Q: What is the target?

A: A SpoIIAA-like protein from Catalimonadaceae, possibly a single domain of it. The site spans both helices and loops, mixing hydrophobic side chains with polar and charged ones.

Q: The target sequence is MKTIEQKVANLLTTNAQVIHDLALDCLSVTLNGFIPLKQLEAVCQHEFAMIQALGLKKCLVDLRGVKVYAPGSQDLIKDVWFPRVKEEGVQYIAFVVPEDVFGQASMNKAHAKSQQAGALQVEHFRTVADAKAWLLQMAVR

The starting design, a 77-residue minibinder, is GKKVPFIFDIDGEEVIIEVPAKELLENDGNSPEAQMYATVMEYAYDYFEEKYGEDFDQELLEKLSKKLKDIIKELSQ

Predicted structure:
């Protein structure tokens, strides 16, 4: 019991909240502020651990609070994060994106070279409510 | 490759952010103004980290961000 609880523990830091949303049975990630590369790497590793331990097939990733990604984040997202969540069995990712064009720009630049092929479906939303509604409708395989 | 300088006065100190011209012109799904913002901010992060270390005062980035947004918004009018 203690070992299982440690593996599935939520991560709550200044820049990141990684939570198991029980109602949706999804990984719920919130990032905010200025994200150092080392912190992004650590957050990703925690996400992978929770996805694997809980068999999660759905991710909700709220990026509305992110101001700037550190250099190297684009490569980390492209070469490590997307491939790994797909490998671990994630089928649906809902990103909640900033409304303002400058907030969107950092995300767009960070995600521009990522390729989303096969069974992984990725959608963008302006609100958490819309993202949750979409994830609720998605059938897992 | 060619670099474009962006010069700011942050807390009375001149800050020069050089960005690759190639990245300013890339189409990452952004308007030219949004692309400029994201590119300059990425290299501003490098500048402050290199000058002050990994634990640099992130308020410096916030100050630079505000100045950059104001300049871009003025140019868009």
């Amino acid at each position: 019991m203690k070992t299982i609880e440690q593996k599935v523990a939520n991560l709550l830091t200044t820049n990141a909240q990684v939570i198991h949303d029980l109602a949706l049975d999804c990984l719920s990630v919130t990032l905010n502020g200025f994200i150092p590369l080392k912190q992004l790497e650590a957050v990703c590793q925690h996400e992978f651990a929770m996805i694997q331990a809980l068999g999660l097939k759905k991710c909700l990733v709220d990026l509305r609070g992110v101001k700037v990604y550190a250099p190297g984040s684009q490569d980390l997202i492209k070469d490590v994060w997307f491939p790994r969540v797909k490998e671990e069995g994630v089928q649906y990712i809902a990103f909640v994106v900033p409304e303002d064009v400058f907030g969107q720009a950092s995300m767009n630049k960070a995600h521009a070279k990522s390729q989303q092929a096969g069974a992984l479906q990725v959608e963008h939303f302006r609100t958490v409510a819309d993202a949750k509604a979409w994830l609720l409708q998605m059938a897992v395989r | 490759g060619k670099k474009v300088p962006f010069i700011f006065d942050i807390d009375g100190e001149e800050v020069i952010i050089e960005v690759p011209a190639k990245e300013l012109l890339e189409n990452d799904g952004n308007s030219p103004e949004a692309q400029m913002y994201a590119t300059v901010m990425e290299y501003a992060y490098d500048y402050f980290e290199e000058k002050y270390g990994e634990d640099f005062d992130q308020e410096l980035l916030e100050k630079l961000s505000k100045k950059l947004k104001d300049i871009i918004k003025e140019l868009s009018q």

How do they fit together?

A: The starting binder has no dependable placement on the target. All structures and outcomes here are predicted, and none is measured.

Q: What do Q35E and E42N do in the binder's second helix?

A: The mutant ranks worse than the start. Neither design settles into a clear position, so contacts cannot explain why.

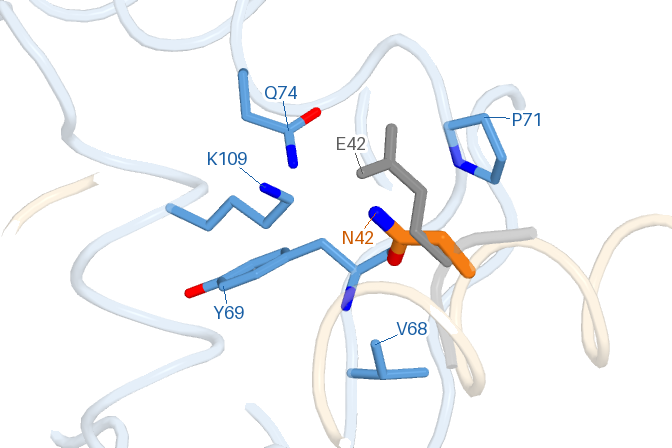
E42N near target Y69, P71 and K109, with the old side chain gray, the new one orange and target residues blue. Throughout, dashed lines are the polar contacts of just the one model drawn; some don't hold up in repeat predictions, and the text doesn't count them.

Q: What about E62K, in the third helix?

A: The ranking is essentially unchanged. The new lysine rests against target F34, but the start remains the running best.

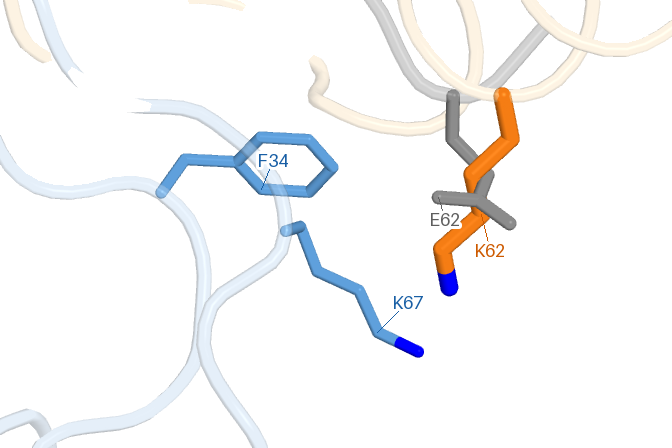
E62K beside target F34 and K67.

Q: Suppose Q35D puts an acid in the second helix.

A: That is computed to be unfavorable. The binder's placement stays uncertain, leaving no contact to blame.

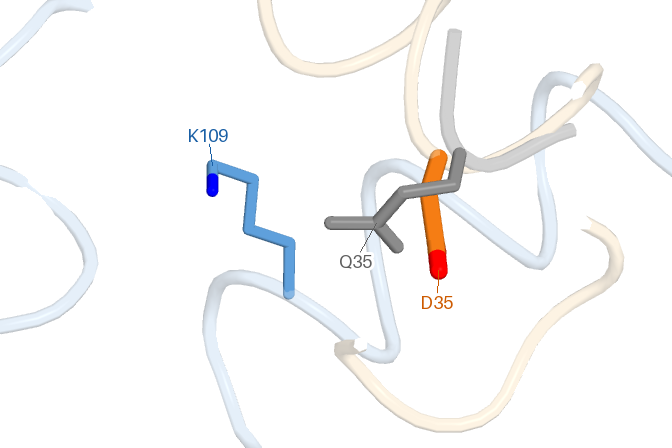
Q35D with target K109.

Q: How does the loop change N30L fare?

A: It ranks worse. Leucine gives up asparagine's hydrogen-bonding amide, though neither design docks reliably enough to show whether that matters.

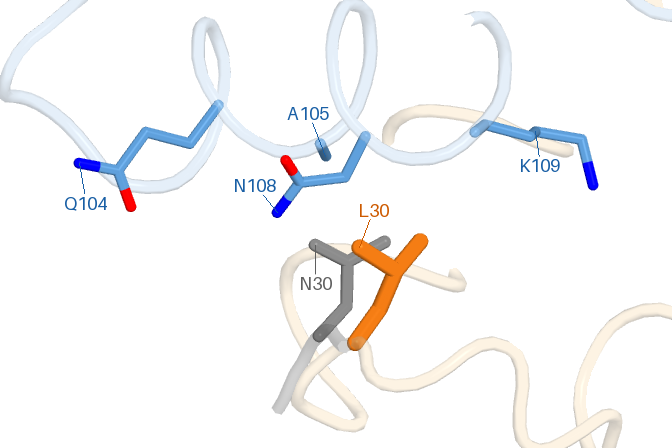
N30L near target A105 and N108.

Q: What does I72T do in the third helix?

A: The modelled interaction gets stronger, making this the running best. The binder now has a defined position, with T72 against target F102. The smaller side chain may leave that ring more room.

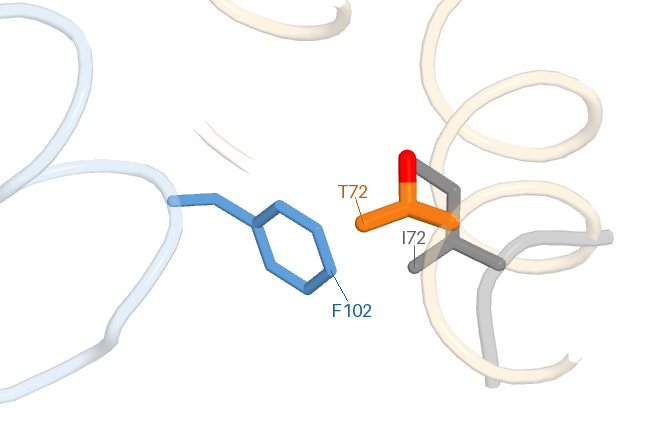
I72T beside target F102.

Q: What if K69R follows in the same helix?

A: The mutant ranks far worse. Binder K69 lies against target F102, and with arginine the docking becomes uncertain. The charge is preserved, so side-chain shape may be the issue.

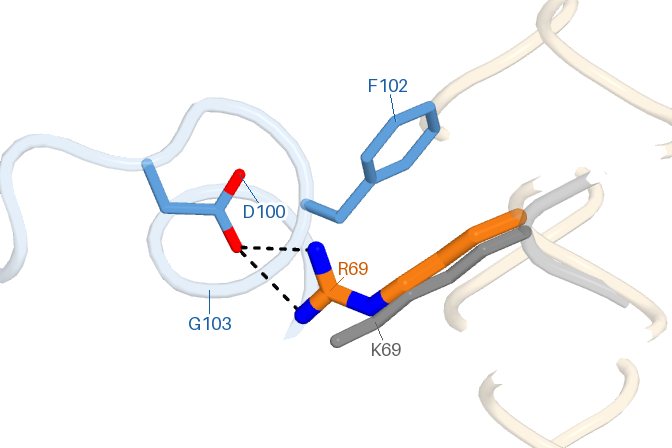
K69R near target D100 and F102.

Q: How about the aromatic pair N30W and E62Y?

A: Together they are computed to be very unfavorable, and the defined position is lost. Binder N30 hydrogen-bonds to target N108 and the backbone of A105, while binder E62 touches target F34 and forms a salt bridge with K67. Either replacement could be responsible.

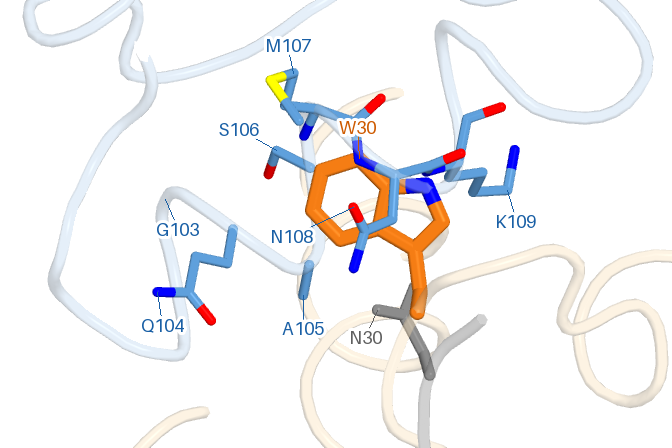
N30W laid onto the earlier design's pose, near target A105, N108 and K109.

Q: What happens with E23P, E42P and Y43K?

A: The modelled interaction gets much weaker, with no reliable docking. Both original glutamates form salt bridges with target K109, and binder Y43 touches target P71. Besides removing those acids, the prolines may disrupt the first and second helices.

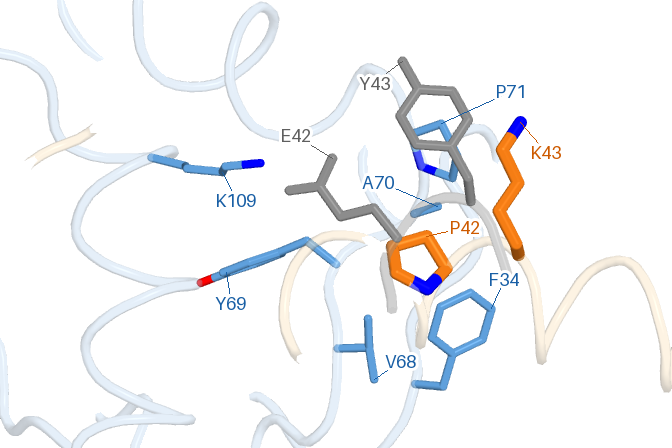
E42P and Y43K near target Y69, P71 and K109.

Q: What does Y45W do in the second helix?

A: It ranks far better and becomes the running best. Tyrosine touches target F34 and P36; tryptophan also reaches I35, V68, Y69, A70 and P71. Its larger ring system probably covers this hydrophobic patch more fully. Binder E54 also gains a salt bridge with target K38, while binder E23 loses its bridge to target K109.

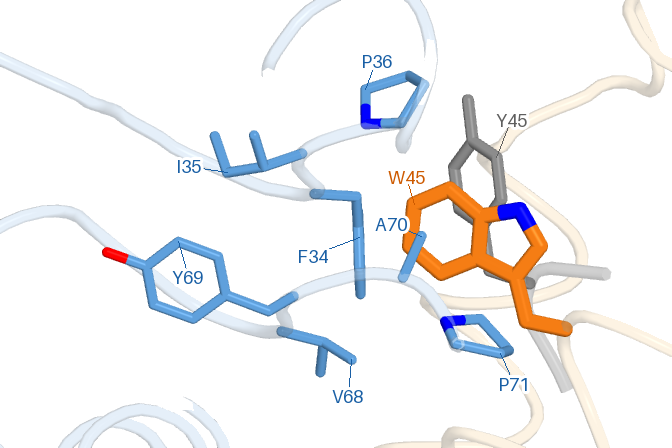
Y45W among target F34, P36, V68 and P71.

Q: How do E26N, G29E and K69R fare together?

A: They rank far worse. Binder R69 gains a salt bridge with target D100, and binder E29 meets target N108. But the binder's loop loses E26's faint touch on target K113, D28's contacts with target K109 and A112, and N30's bond to the target backbone. Those losses may outweigh the gains.

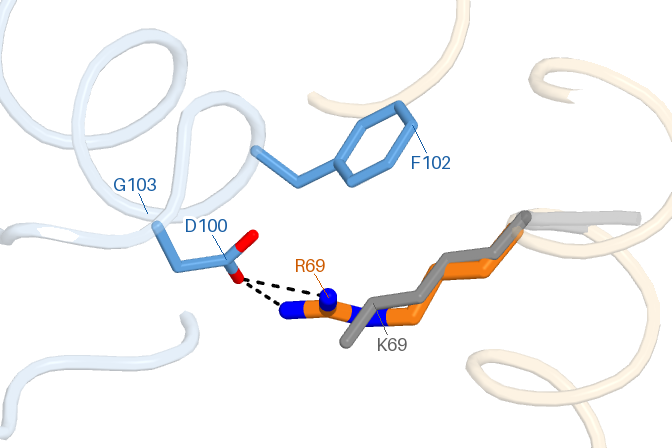
K69R beside target D100 and F102.

Q: What about the helix changes A34T, D46N and I71L?

A: The set is computed to be favorable and carries forward. Binder T34 grazes target V101 as well as A105, binder N46 keeps the contact with target P71, and binder position 71 stays off the interface. These small differences don't identify which change helps.

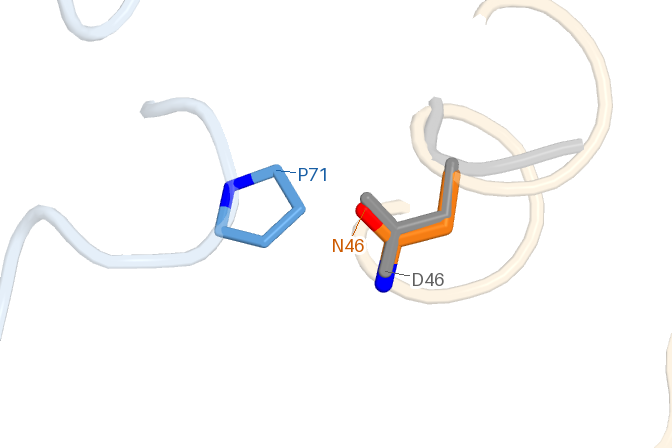
D46N beside target P71.

Q: What if E54R reverses a loop charge?

A: The ranking holds about level, and the running best keeps E54. Arginine still touches target K38, but like charges replace the salt bridge, suggesting that the bridge contributes little.

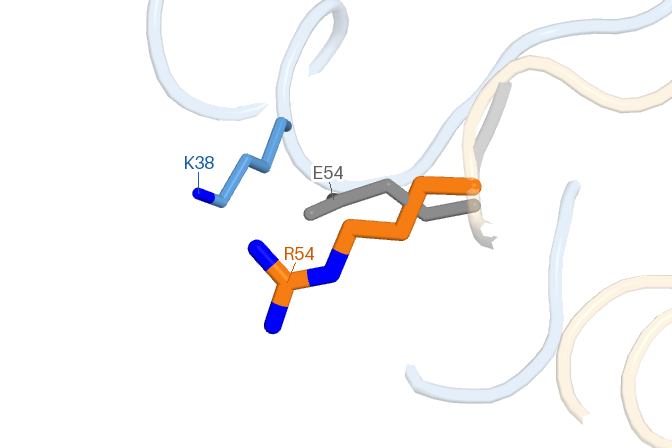
E54R beside target K38.

Q: What comes of T39V, E42Q and W45Y in the second helix?

A: The modelled interaction gets much weaker. Binder V39 still touches target K109, while binder Q42 leaves that lysine and hydrogen-bonds to the backbone of target Y69 and A70. Tyrosine at 45 loses target I35 and P71. Given the earlier Y45W result, that reversal is a likely cause.

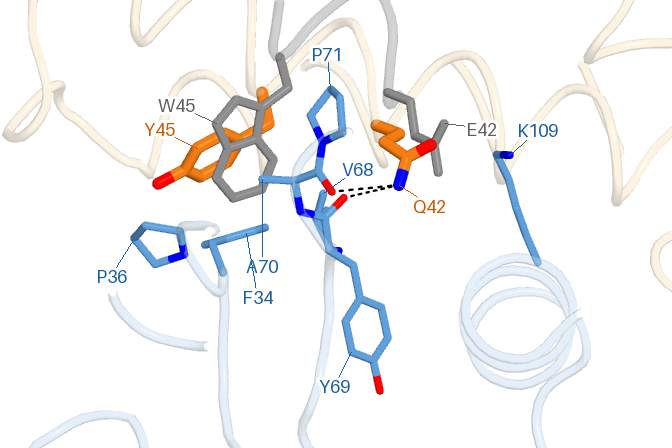
W45Y and E42Q near target F34, P36, P71 and K109.

Q: How does N30Y do alongside Q58N?

A: The pair ranks far worse. Binder position 58, in the third helix, still touches target F34. Tyrosine at 30 lies against target Q104 and N108 without asparagine's hydrogen bonds, and binder D28 loses its contacts too. The ring probably unseats the loop, though it is not tested alone.

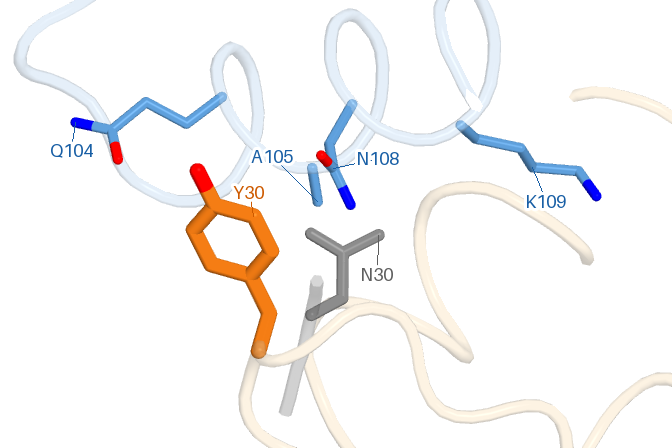
N30Y near target Q104, A105 and N108.

Q: What about E14P with Q58Y?

A: This mutant ranks better and takes over as the running best. Position 14, in the binder's second strand, makes no consistent target contact with either residue. Tyrosine at 58 keeps glutamine's contact with target F34 and may suit an aromatic neighbor better, but the credit cannot be divided.

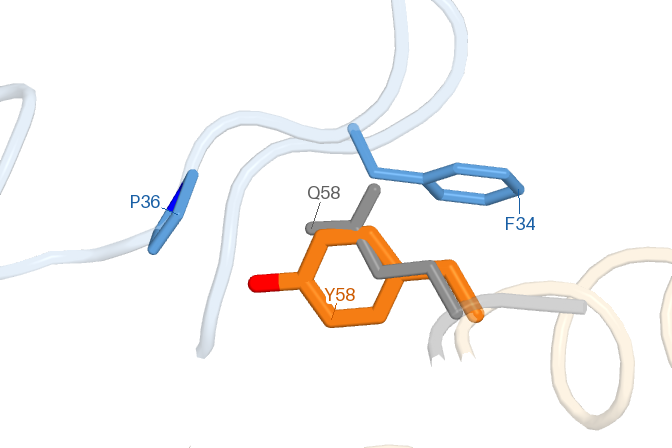
Q58Y near target F34 and P36.

Q: Suppose D28W comes with K69V.

A: That is computed to be strongly unfavorable, and the binder's placement becomes doubtful. Binder D28 sits against target K109 and A112, and binder K69 against target F102. Tryptophan may crowd the loop, or valine may be too short to stand in for lysine.

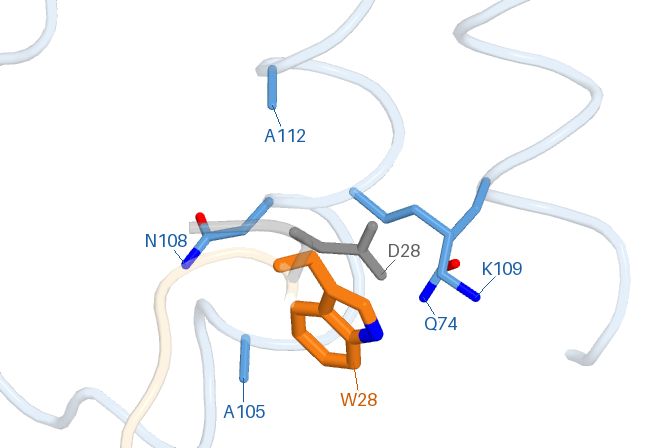
D28W near target N108, K109 and A112.

Q: What does T34V do in the second helix?

A: It ranks far worse, despite the similar size. Valine keeps target A105 and adds V101, but binder G29 loses its backbone hydrogen bond to target N108, and binder T39 leaves target K109. Swapping a hydroxyl for a methyl may shift how the helix and nearby loop sit.

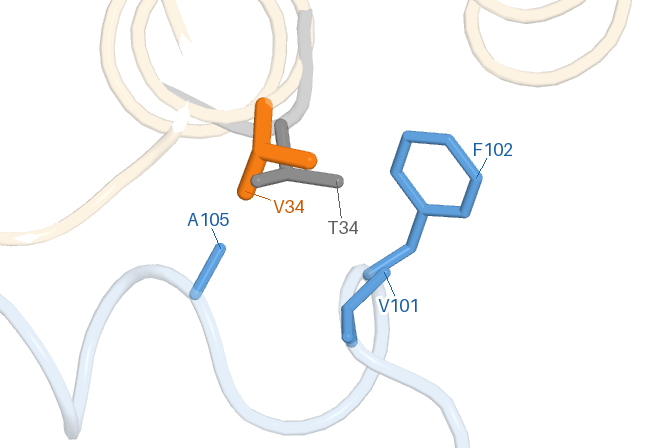
T34V near target V101, F102 and A105.

Q: How does A38D fare in that helix?

A: The modelled interaction gets much weaker. Alanine nestles against target A105 and K109; aspartate hydrogen-bonds to target S106 and the backbone of G103, A105 and S106. Meanwhile, binder G29 and N30 lose their backbone-involving bonds to the target. Burying a charge here probably costs more than the new bonds repay.

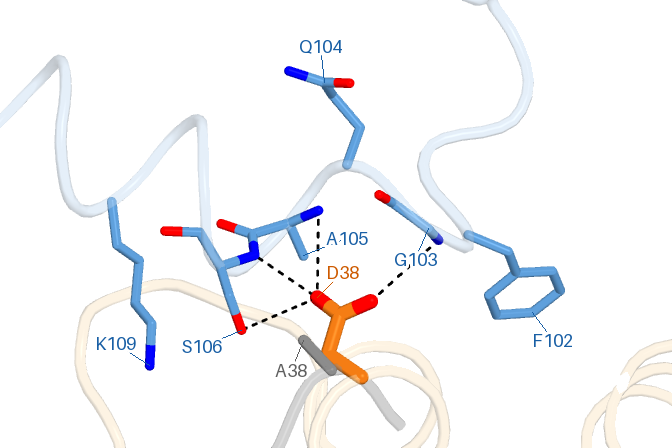
A38D among target G103, A105, S106 and K109.

Q: What about the loop change E54K?

A: It makes little difference to the ranking, so the running best stands. The salt bridge with target K38 disappears and nothing replaces it, again suggesting that it is dispensable.

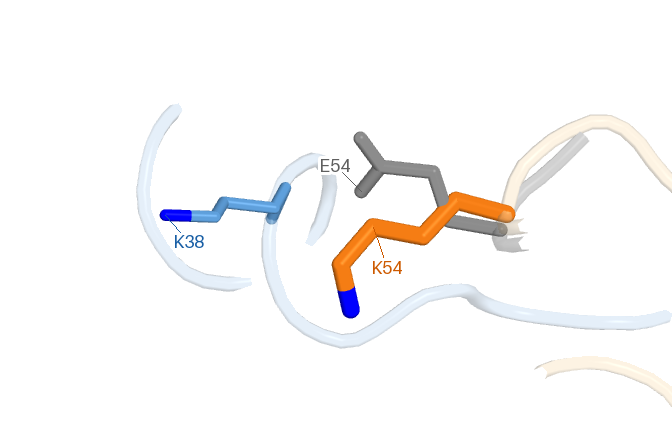
E54K with target K38.

Q: Which design is best overall?

A: The one carrying I72T, Y45W, A34T, D46N, I71L, E14P and Q58Y. It ranks far better than the start, with a confidently predicted interface.

Its sequence is GKKVPFIFDIDGEPVIIEVPAKELLENDGNSPETQMYATVMEYAWNYFEEKYGEDFDYELLEKLSKKLKDLTKELSQ

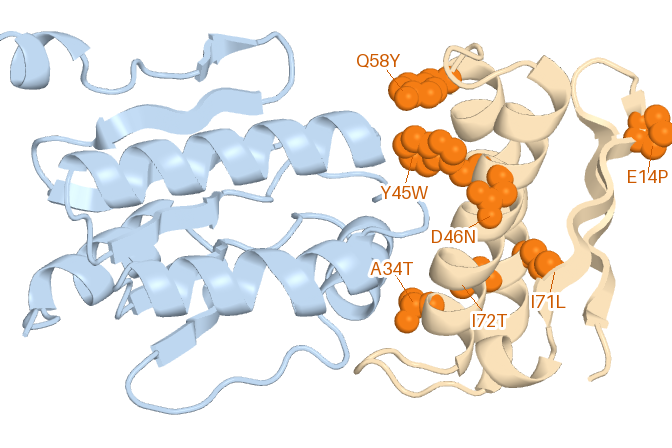
The final complex, with the target pale blue, the binder pale orange and side chains that differ from the start as orange spheres.

Q: What does this target want from a binder?

A: The predictions favor a broad aromatic, tryptophan, at binder position 45, covering the target's F34 to P36 and V68 to P71 loops. Binder Y58, L61 and E62 also meet target F34. Around target F102, they favor threonine over isoleucine at binder position 72 and lysine over arginine at 69.

Near target A105, N108 and K109, they favor small or polar binder residues: D28, G29 and a hydrogen-bonding N30 in the loop, with T34 and a compact A38 in the helix. Binder E42 supplies an acid for target K109, although its contribution is never isolated.

The predictions argue against valine at binder position 34 and aspartate at 38 and, less directly, against bulky rings in the loop and prolines in the helices. Charge at binder position 54 matters little, and extra hydrogen bonds or salt bridges do not appear to pay when the loop loses its hold.